# A helical minibinder against a Chryseobacterium sorting domain

A tyrosine stood out on the strands of this binding site, offering both an aromatic ring to pack against and a hydroxyl for hydrogen bonding. It belonged to the target, a secretion system C-terminal sorting domain-containing protein from Chryseobacterium.

Target sequence: MNTVNQTDILIYPNPVKSILNVKNVSKKAKYTIYSAAGQVISSGVILNNKIDVSRLINGLYVIDIDDVQGTAQRKFIKE

Starting binder, 66 residues: SSRRRELARQVRRFARTIRRRIRRAIREFARAPDGSGAASRISRRLRRLIRFYNMLQDMLRDILRS

Modelled complex:
Amino acid sequence: MNTVNQTDILIYPNPVKSILNVKNVSKKAKYTIYSAAGQVISSGVILNNKIDVSRLINGLYVIDIDDVQGTAQRKFIKE
Amino acid sequence: SSRRRELARQVRRFARTIRRRIRRAIREFARAPDGSGAASRISRRLRRLIRFYNMLQDMLRDILRS
């Protein structure tokens, strides 16, 4: 049994104002945030299970989370 | 060397093609309903494309190091 499970990656809240929380990732997990048009907006290492999205303009985004078992994609709404 | 730089340029061109395909797939994923079969198919395609893009970037680093 492992508390970190790639298929159970959760992001919250959605919609999000400032801080996007990421659950069930390893300490090595990285992210890439894309606009709905597919442009890379930001990328980095997920620190303390959090990603600061306060500087994003409002809208729909796709996040790619790259961790030990591969990548997963999720959508979120910034407001 | 000029030969290494030429090879690197070819790999970069292919990587740009793959990056454009990733961009298109992201747009499709953004439009697909959450939890739909379409979203799942696009997600699998994105995983393959991103893995391939990363491989090309590793190859580029190896060419430029040697």

All structures and effects of edits described here were computed, not measured.

In the starting model, the binder's first helix lay across that tyrosine, Tyr34, along with target Val62 and the target loop from Ala36 to Gly38. The binder's connecting loop met target Lys75, and its second helix faced target Asp64, Thr71 and Gln73. Each variant was made by editing the best design so far.

## 1. p.Arg27Gly, p.Asp34Glu and p.Ile50Tyr

Together, p.Arg27Gly, p.Asp34Glu and p.Ile50Tyr were predicted to make the design bind far worse. Gly27 gave up the arginine's packing against target Ala37, while Glu34 kept the salt bridge to target Lys75. In the second helix, Tyr50 still touched target Asp64, replaced binder Arg47 against target Thr71 and hydrogen-bonded to target Tyr34. No single edit could be blamed, and none was kept.

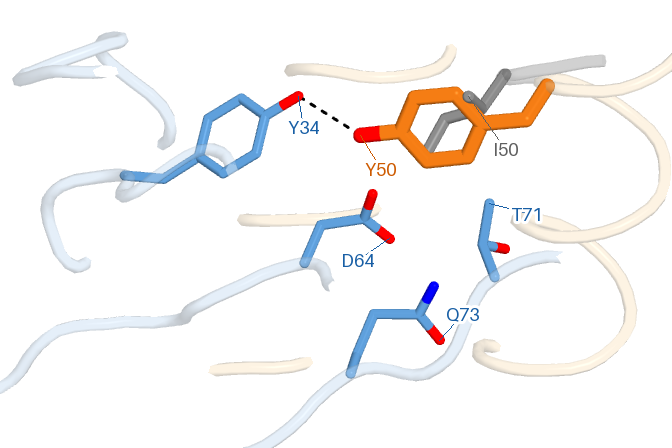
The p.Ile50Tyr edit, with the old side chain gray, the new one orange, and target Tyr34, Asp64, Thr71 and Gln73 blue. Here and below, any dashes link polar atoms that lie close in one sampled model; the text counts only contacts that most of the models share.

## 2. p.Ser43Phe

The edit p.Ser43Phe gave a far worse predicted binder. Ser43, in the second helix, had hydrogen-bonded to target Gln73, and with phenylalanine there the binder could not be placed reliably. The ring lacked a hydroxyl and was probably too bulky for the space.

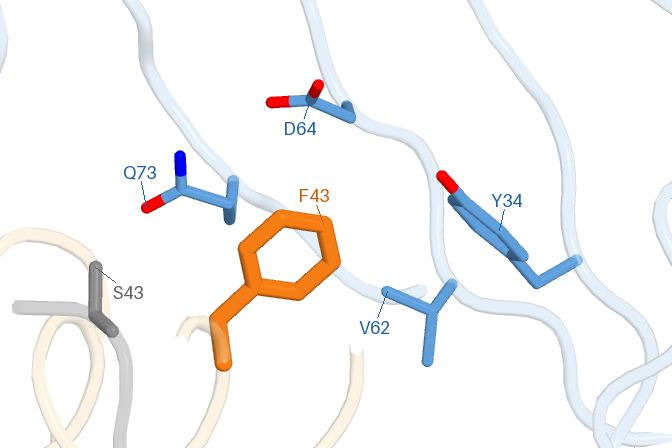
The p.Ser43Phe edit beside target Tyr34, Val62, Asp64 and Gln73.

## 3. p.Phe29Thr

Predicted affinity with p.Phe29Thr fell far below that of the best design so far. Near the end of the first helix, Phe29 had rested on target Val62, Gln73, Arg74 and Lys75, with a backbone hydrogen bond to that lysine. Threonine yielded no trustworthy arrangement of the complex. Long polar side chains have carbon stems that a ring can cover, and threonine was probably too short to do so.

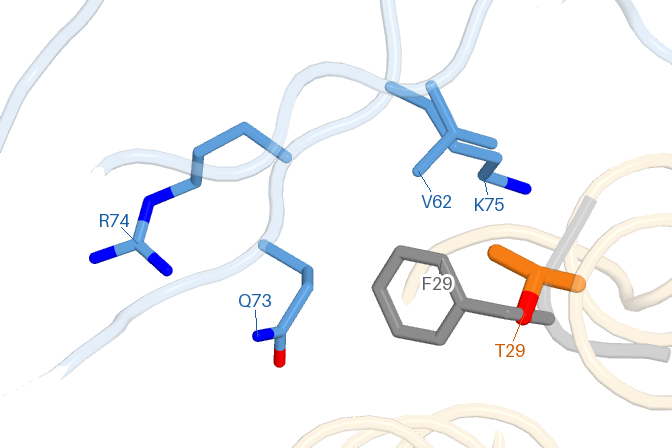
The p.Phe29Thr edit with target Val62, Gln73, Arg74 and Lys75.

## 4. p.Arg23His, p.Phe29Tyr and p.Leu46Lys

With p.Arg23His, p.Phe29Tyr and p.Leu46Lys, the modelled complex seemed about as tightly bound. The binder sat differently, however. The old residues had touched target Gly38, Val62 and Gln73 through Lys75, whereas none of their replacements held a consistent contact. The tie therefore said little about their fit in the original arrangement, and the edits were not kept.

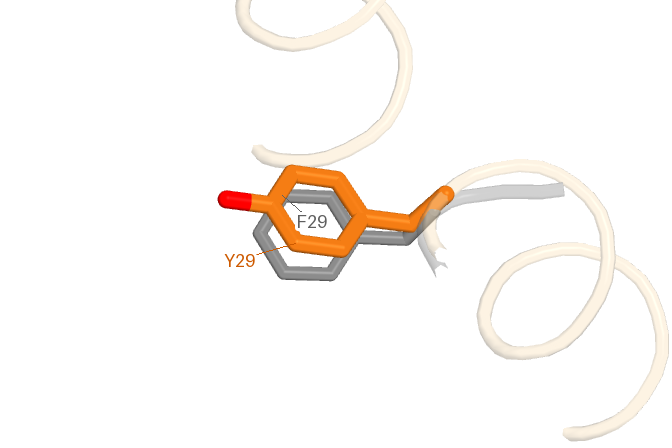
The p.Phe29Tyr edit, with the old binder superimposed on the new pose.

## 5. p.Phe29Leu

Binding after p.Phe29Leu was predicted to be reduced. Leucine kept the packing against target Val62 and the backbone hydrogen bond to target Lys75, but no longer lay along target residues 73 to 75. Binder Ala30 also lost its backbone bond to that lysine. Hydrophobicity alone apparently could not replace the broad ring.

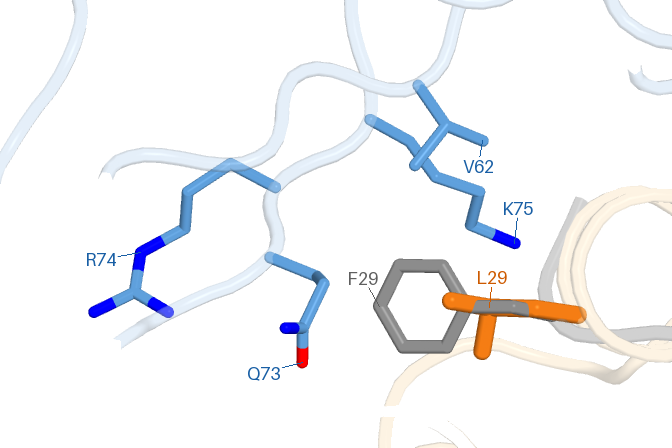
The p.Phe29Leu edit against target Val62, Gln73, Arg74 and Lys75.

## 6. p.Ala30Val

The edit p.Ala30Val was predicted to make the design bind better. At the end of the first helix, valine kept alanine's contacts with target Ala36 and Lys75 and also reached target Leu60, plausibly filling a small hydrophobic gap. Elsewhere, binder Arg27 gained a hydrogen bond to the backbone of target Ala37, binder Ile50 met target Tyr34, and binder Arg47 left target Thr71. This became the best design so far.

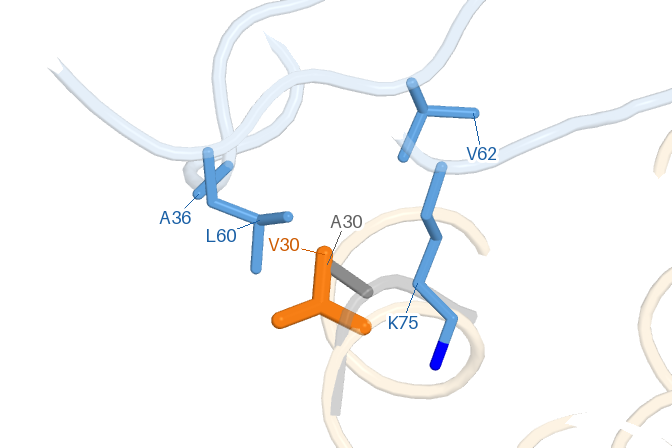
The p.Ala30Val edit among target Ala36, Leu60, Val62 and Lys75.

## 7. p.Ile50Thr

The edit p.Ile50Thr brought essentially no change in predicted binding. Isoleucine had leaned on target Tyr34 and Asp64, while threonine only grazed the tyrosine, and binder Arg47 returned to target Thr71. A smaller branched side chain seemed tolerable here, but the edit was not carried forward.

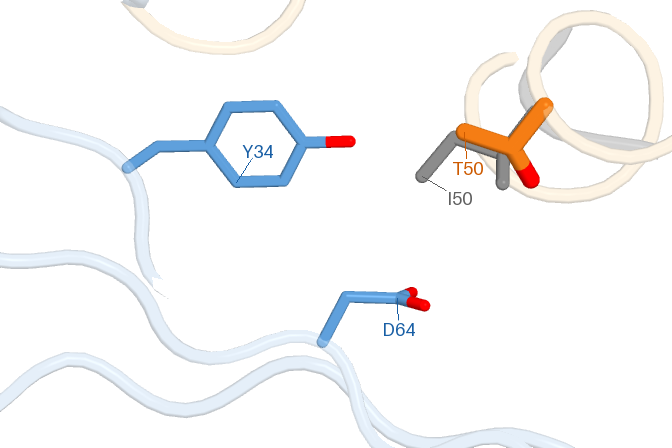
The p.Ile50Thr edit near target Tyr34 and Asp64.

## 8. p.Ile26Met, p.Val30Gln and p.Ile50Gly

Computed affinity with p.Ile26Met, p.Val30Gln and p.Ile50Gly was greatly diminished. The binder moved, and all three positions lost their hold on a surface that included target Tyr34, Ala36, Leu60 and Val62. Removing three branched hydrophobic side chains probably undid the fit, though their separate roles could not be distinguished.

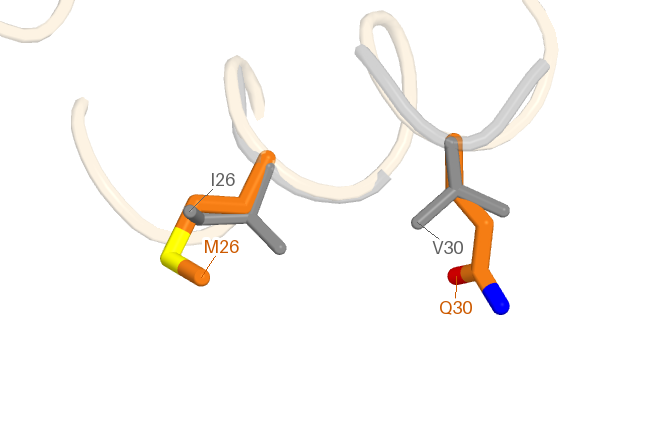
The p.Ile26Met and p.Val30Gln edits, with the old binder overlaid on the new pose.

## 9. p.Met55Gly

With p.Met55Gly, the predicted complex seemed about as tightly bound. Neither residue at this second-helix position engaged the target, which may explain why even glycine, usually unfavorable in a helix, made little difference. Methionine was retained.

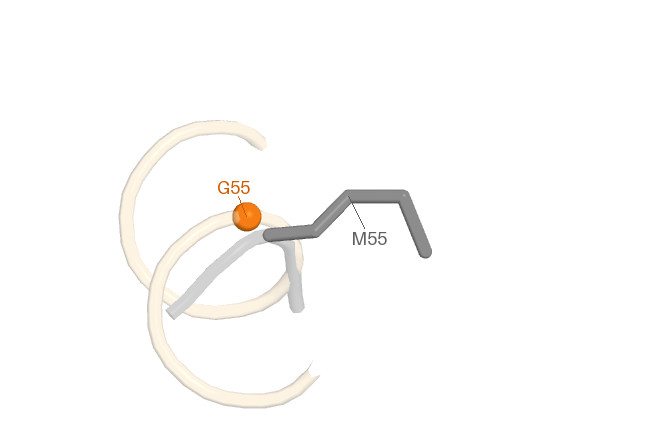
A close-up of p.Met55Gly on the binder.

## 10. p.Arg27Asn

Modelled binding after p.Arg27Asn was sharply reduced. From the first helix, arginine had packed against target Ala37 and hydrogen-bonded to its backbone. Asparagine merely brushed target Ala36 and Ala37. It can donate hydrogen bonds too, so the likely problem was its shorter reach.

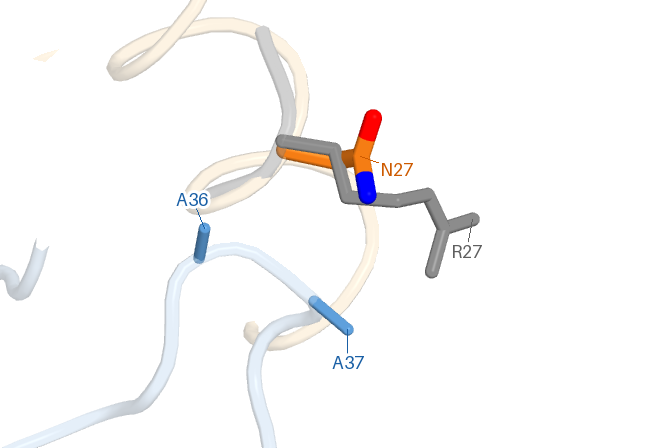
The p.Arg27Asn edit beside target Ala36 and Ala37.

## 11. p.Arg19Phe

The edit p.Arg19Phe was predicted to make the design bind worse. Arg19, in the first helix, had only skimmed target Val40, whereas phenylalanine packed against it, and binder Arg47 regained target Thr71. These added contacts did not explain the decline.

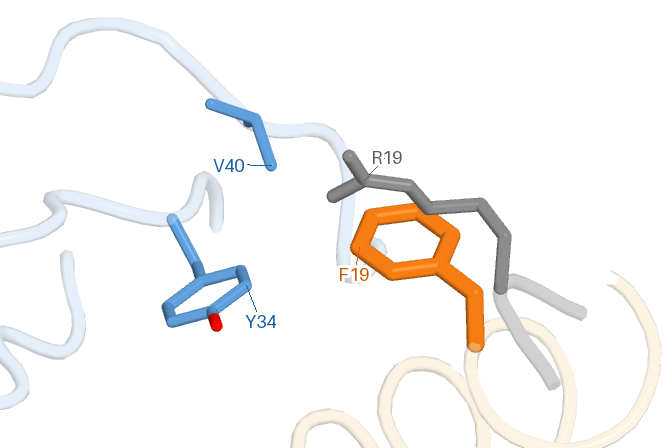
The p.Arg19Phe edit with target Tyr34 and Val40.

## 12. p.Ile50Tyr

On its own, p.Ile50Tyr gave a far worse predicted binder. Isoleucine had fitted against target Tyr34 and Asp64, but with tyrosine no dependable placement emerged. The ring may have been too large for this position, which could also have contributed to the result of variant 1.

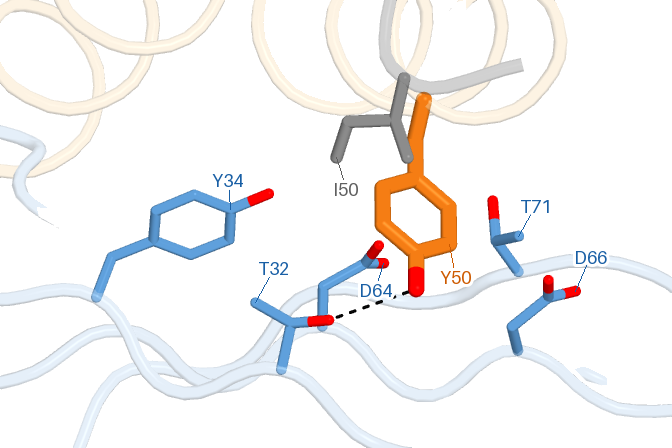
The p.Ile50Tyr edit among target Thr32, Tyr34, Asp64, Asp66 and Thr71.

## 13. p.Arg19Leu, p.Ile26Val and p.Met59Leu

Predicted affinity with p.Arg19Leu, p.Ile26Val and p.Met59Leu fell below that of the best design so far. Val26 preserved isoleucine's packing against target Tyr34, Gly38 and Val62. Leu19 lost arginine's faint touch on target Val40, and binder position 59 stayed out of the interface. The contacts offered no clear cause, although replacing Arg19 had also been costly in variant 11.

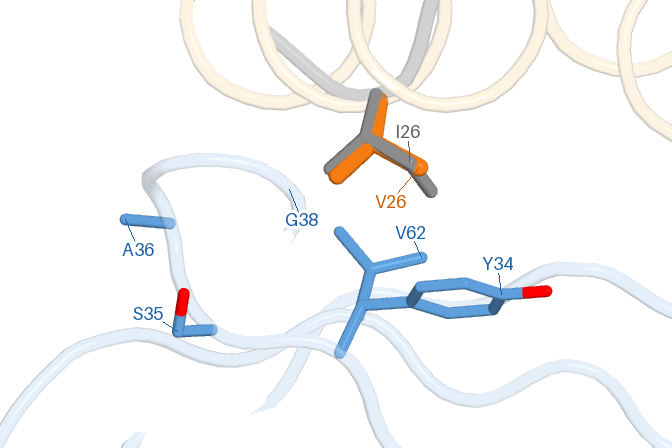
The p.Ile26Val edit near target Tyr34, Ala36, Gly38 and Val62.

## 14. p.Phe29Trp, p.Asp34Gln and p.Leu46Ile

With p.Phe29Trp, p.Asp34Gln and p.Leu46Ile, the modelled complex seemed much more loosely bound. The binder shifted, and the edited positions lost their contacts around target Val62, Gln73 and Lys75. Binder Val30 also left target Ala36 and Leu60, and binder Ala32 lost its backbone bond to target Lys75. Tryptophan's bulk and neutral glutamine's inability to form a salt bridge were both plausible causes, but neither was isolated.

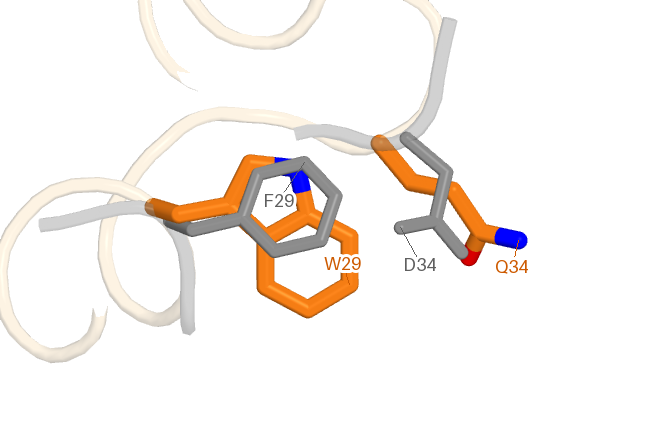
The p.Phe29Trp and p.Asp34Gln edits, with the old binder aligned to the new pose.

## 15. p.Ile50Met

Binding after p.Ile50Met was predicted to be greatly reduced. Methionine touched target Tyr34 and Asp64 just as isoleucine had, so the contacts gave no explanation. Taken with threonine and tyrosine, it suggested a preference for compact side chains branched at the beta carbon.

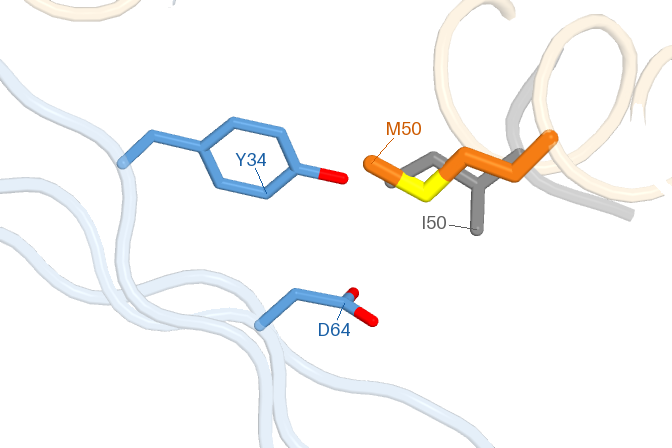
The p.Ile50Met edit against target Tyr34 and Asp64.

## 16. p.Ile22Val

The edit p.Ile22Val was predicted to leave binding much the same. Both residues packed against target Tyr34 from the first helix, so isoleucine's extra carbon appeared dispensable. The best design so far kept Ile22.

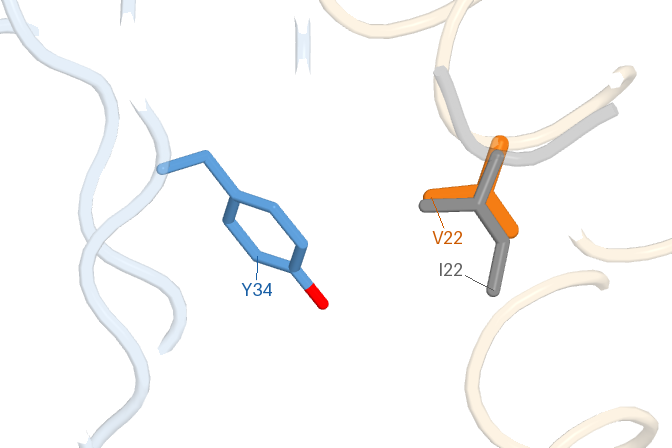
The p.Ile22Val edit beside target Tyr34.

## 17. p.Ile26Val, p.Glu28Ala and p.Ile50Thr

Combining p.Ile26Val, p.Glu28Ala and p.Ile50Thr gave a better predicted binder. Val26 kept its contacts with target Tyr34, Gly38 and Val62, and binder position 28 had no lasting contact before or after. Thr50 stayed against target Asp64 and exchanged packing on target Tyr34 for a hydrogen bond. Along the second helix, Leu46 moved from target Gln73 to that tyrosine, while Ser43 and Arg47 packed against target Gln73 and Thr71, respectively.

Threonine alone had been neutral in variant 7, so the gain may have come from another edit or from the combination. All three were carried forward.

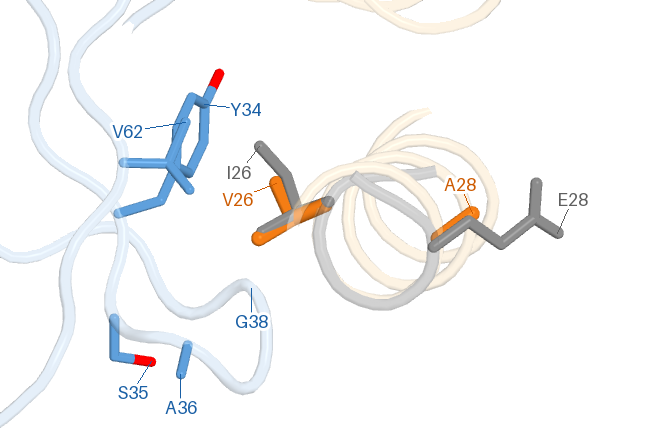
The p.Ile26Val and p.Glu28Ala edits with target Tyr34, Ala36, Gly38 and Val62.

## 18. p.Arg47Gly

Predicted affinity with p.Arg47Gly improved over the best design so far. Glycine gave up arginine's packing against target Thr71 and only grazed target Asp64 and Gln73, while binder Leu46 regained target Gln73. Removing a long side chain may have let the second helix settle more comfortably on the strands. The edit was kept.

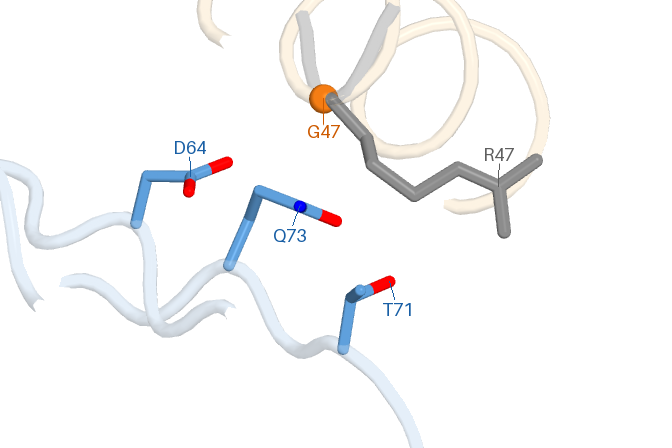
The p.Arg47Gly edit near target Asp64, Thr71 and Gln73.

## 19. p.Leu46Gln

With p.Leu46Gln, the predicted complex seemed far more loosely bound. Leucine had spanned target Tyr34 and Gln73, whereas glutamine held no stable contact and the binder lay differently. This arrangement probably depended on nonpolar packing here. Variant 4, which included Lys46, had held its predicted affinity but had likewise changed position.

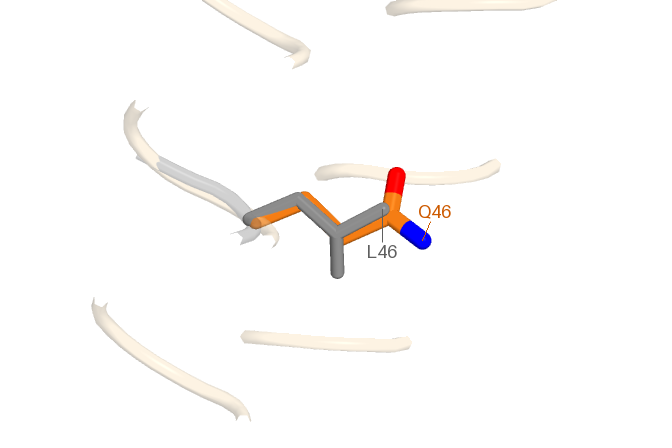
The p.Leu46Gln edit, with the old binder superimposed on the new pose.

## The final design and what the target favored

The best design overall came from variant 18 and carried p.Ile26Val, p.Glu28Ala, p.Ala30Val, p.Arg47Gly and p.Ile50Thr. It was predicted to bind far better than the starting design, with a confidently modelled interface.

Final sequence: SSRRRELARQVRRFARTIRRRIRRAVRAFVRAPDGSGAASRISRRLGRLTRFYNMLQDMLRDILRS

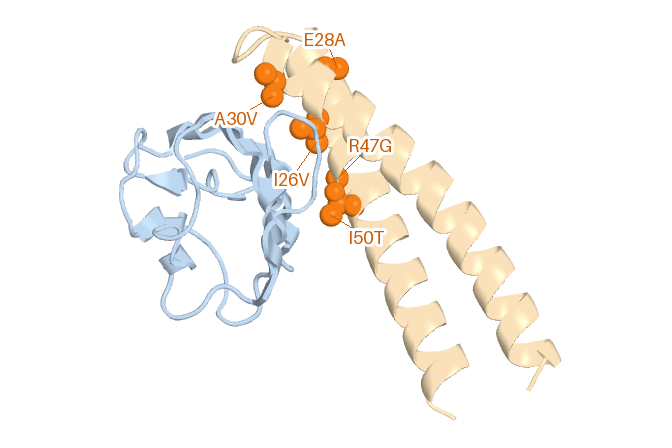
The whole final complex, with the target pale blue, the binder pale orange and the side chains that differ from the start as orange spheres.

On the binder's first helix, the predictions favored phenylalanine at 29 over target Val62 and Gln73 through Lys75, and valine at 30 reaching target Leu60. They also favored a long arginine at 27 for the backbone of target Ala37. Isoleucine or valine at binder positions 22 and 26 covered target Tyr34. The binder's loop held target Lys75 through the Ala32 backbone and the acidic Asp34, though neither was tested alone.

On the second helix, the predictions favored a small serine at 43, leucine at 46, glycine over arginine at 47, and compact threonine or isoleucine at 50. Binder Arg51, never edited, formed a salt bridge with target Asp66 in the final model.

The changes to avoid, by these predictions, were a bulky ring at binder position 43, long or aromatic side chains at 50, shorter ones at 27 or 29, a polar one at 46, and hydrophobic replacements for Arg19.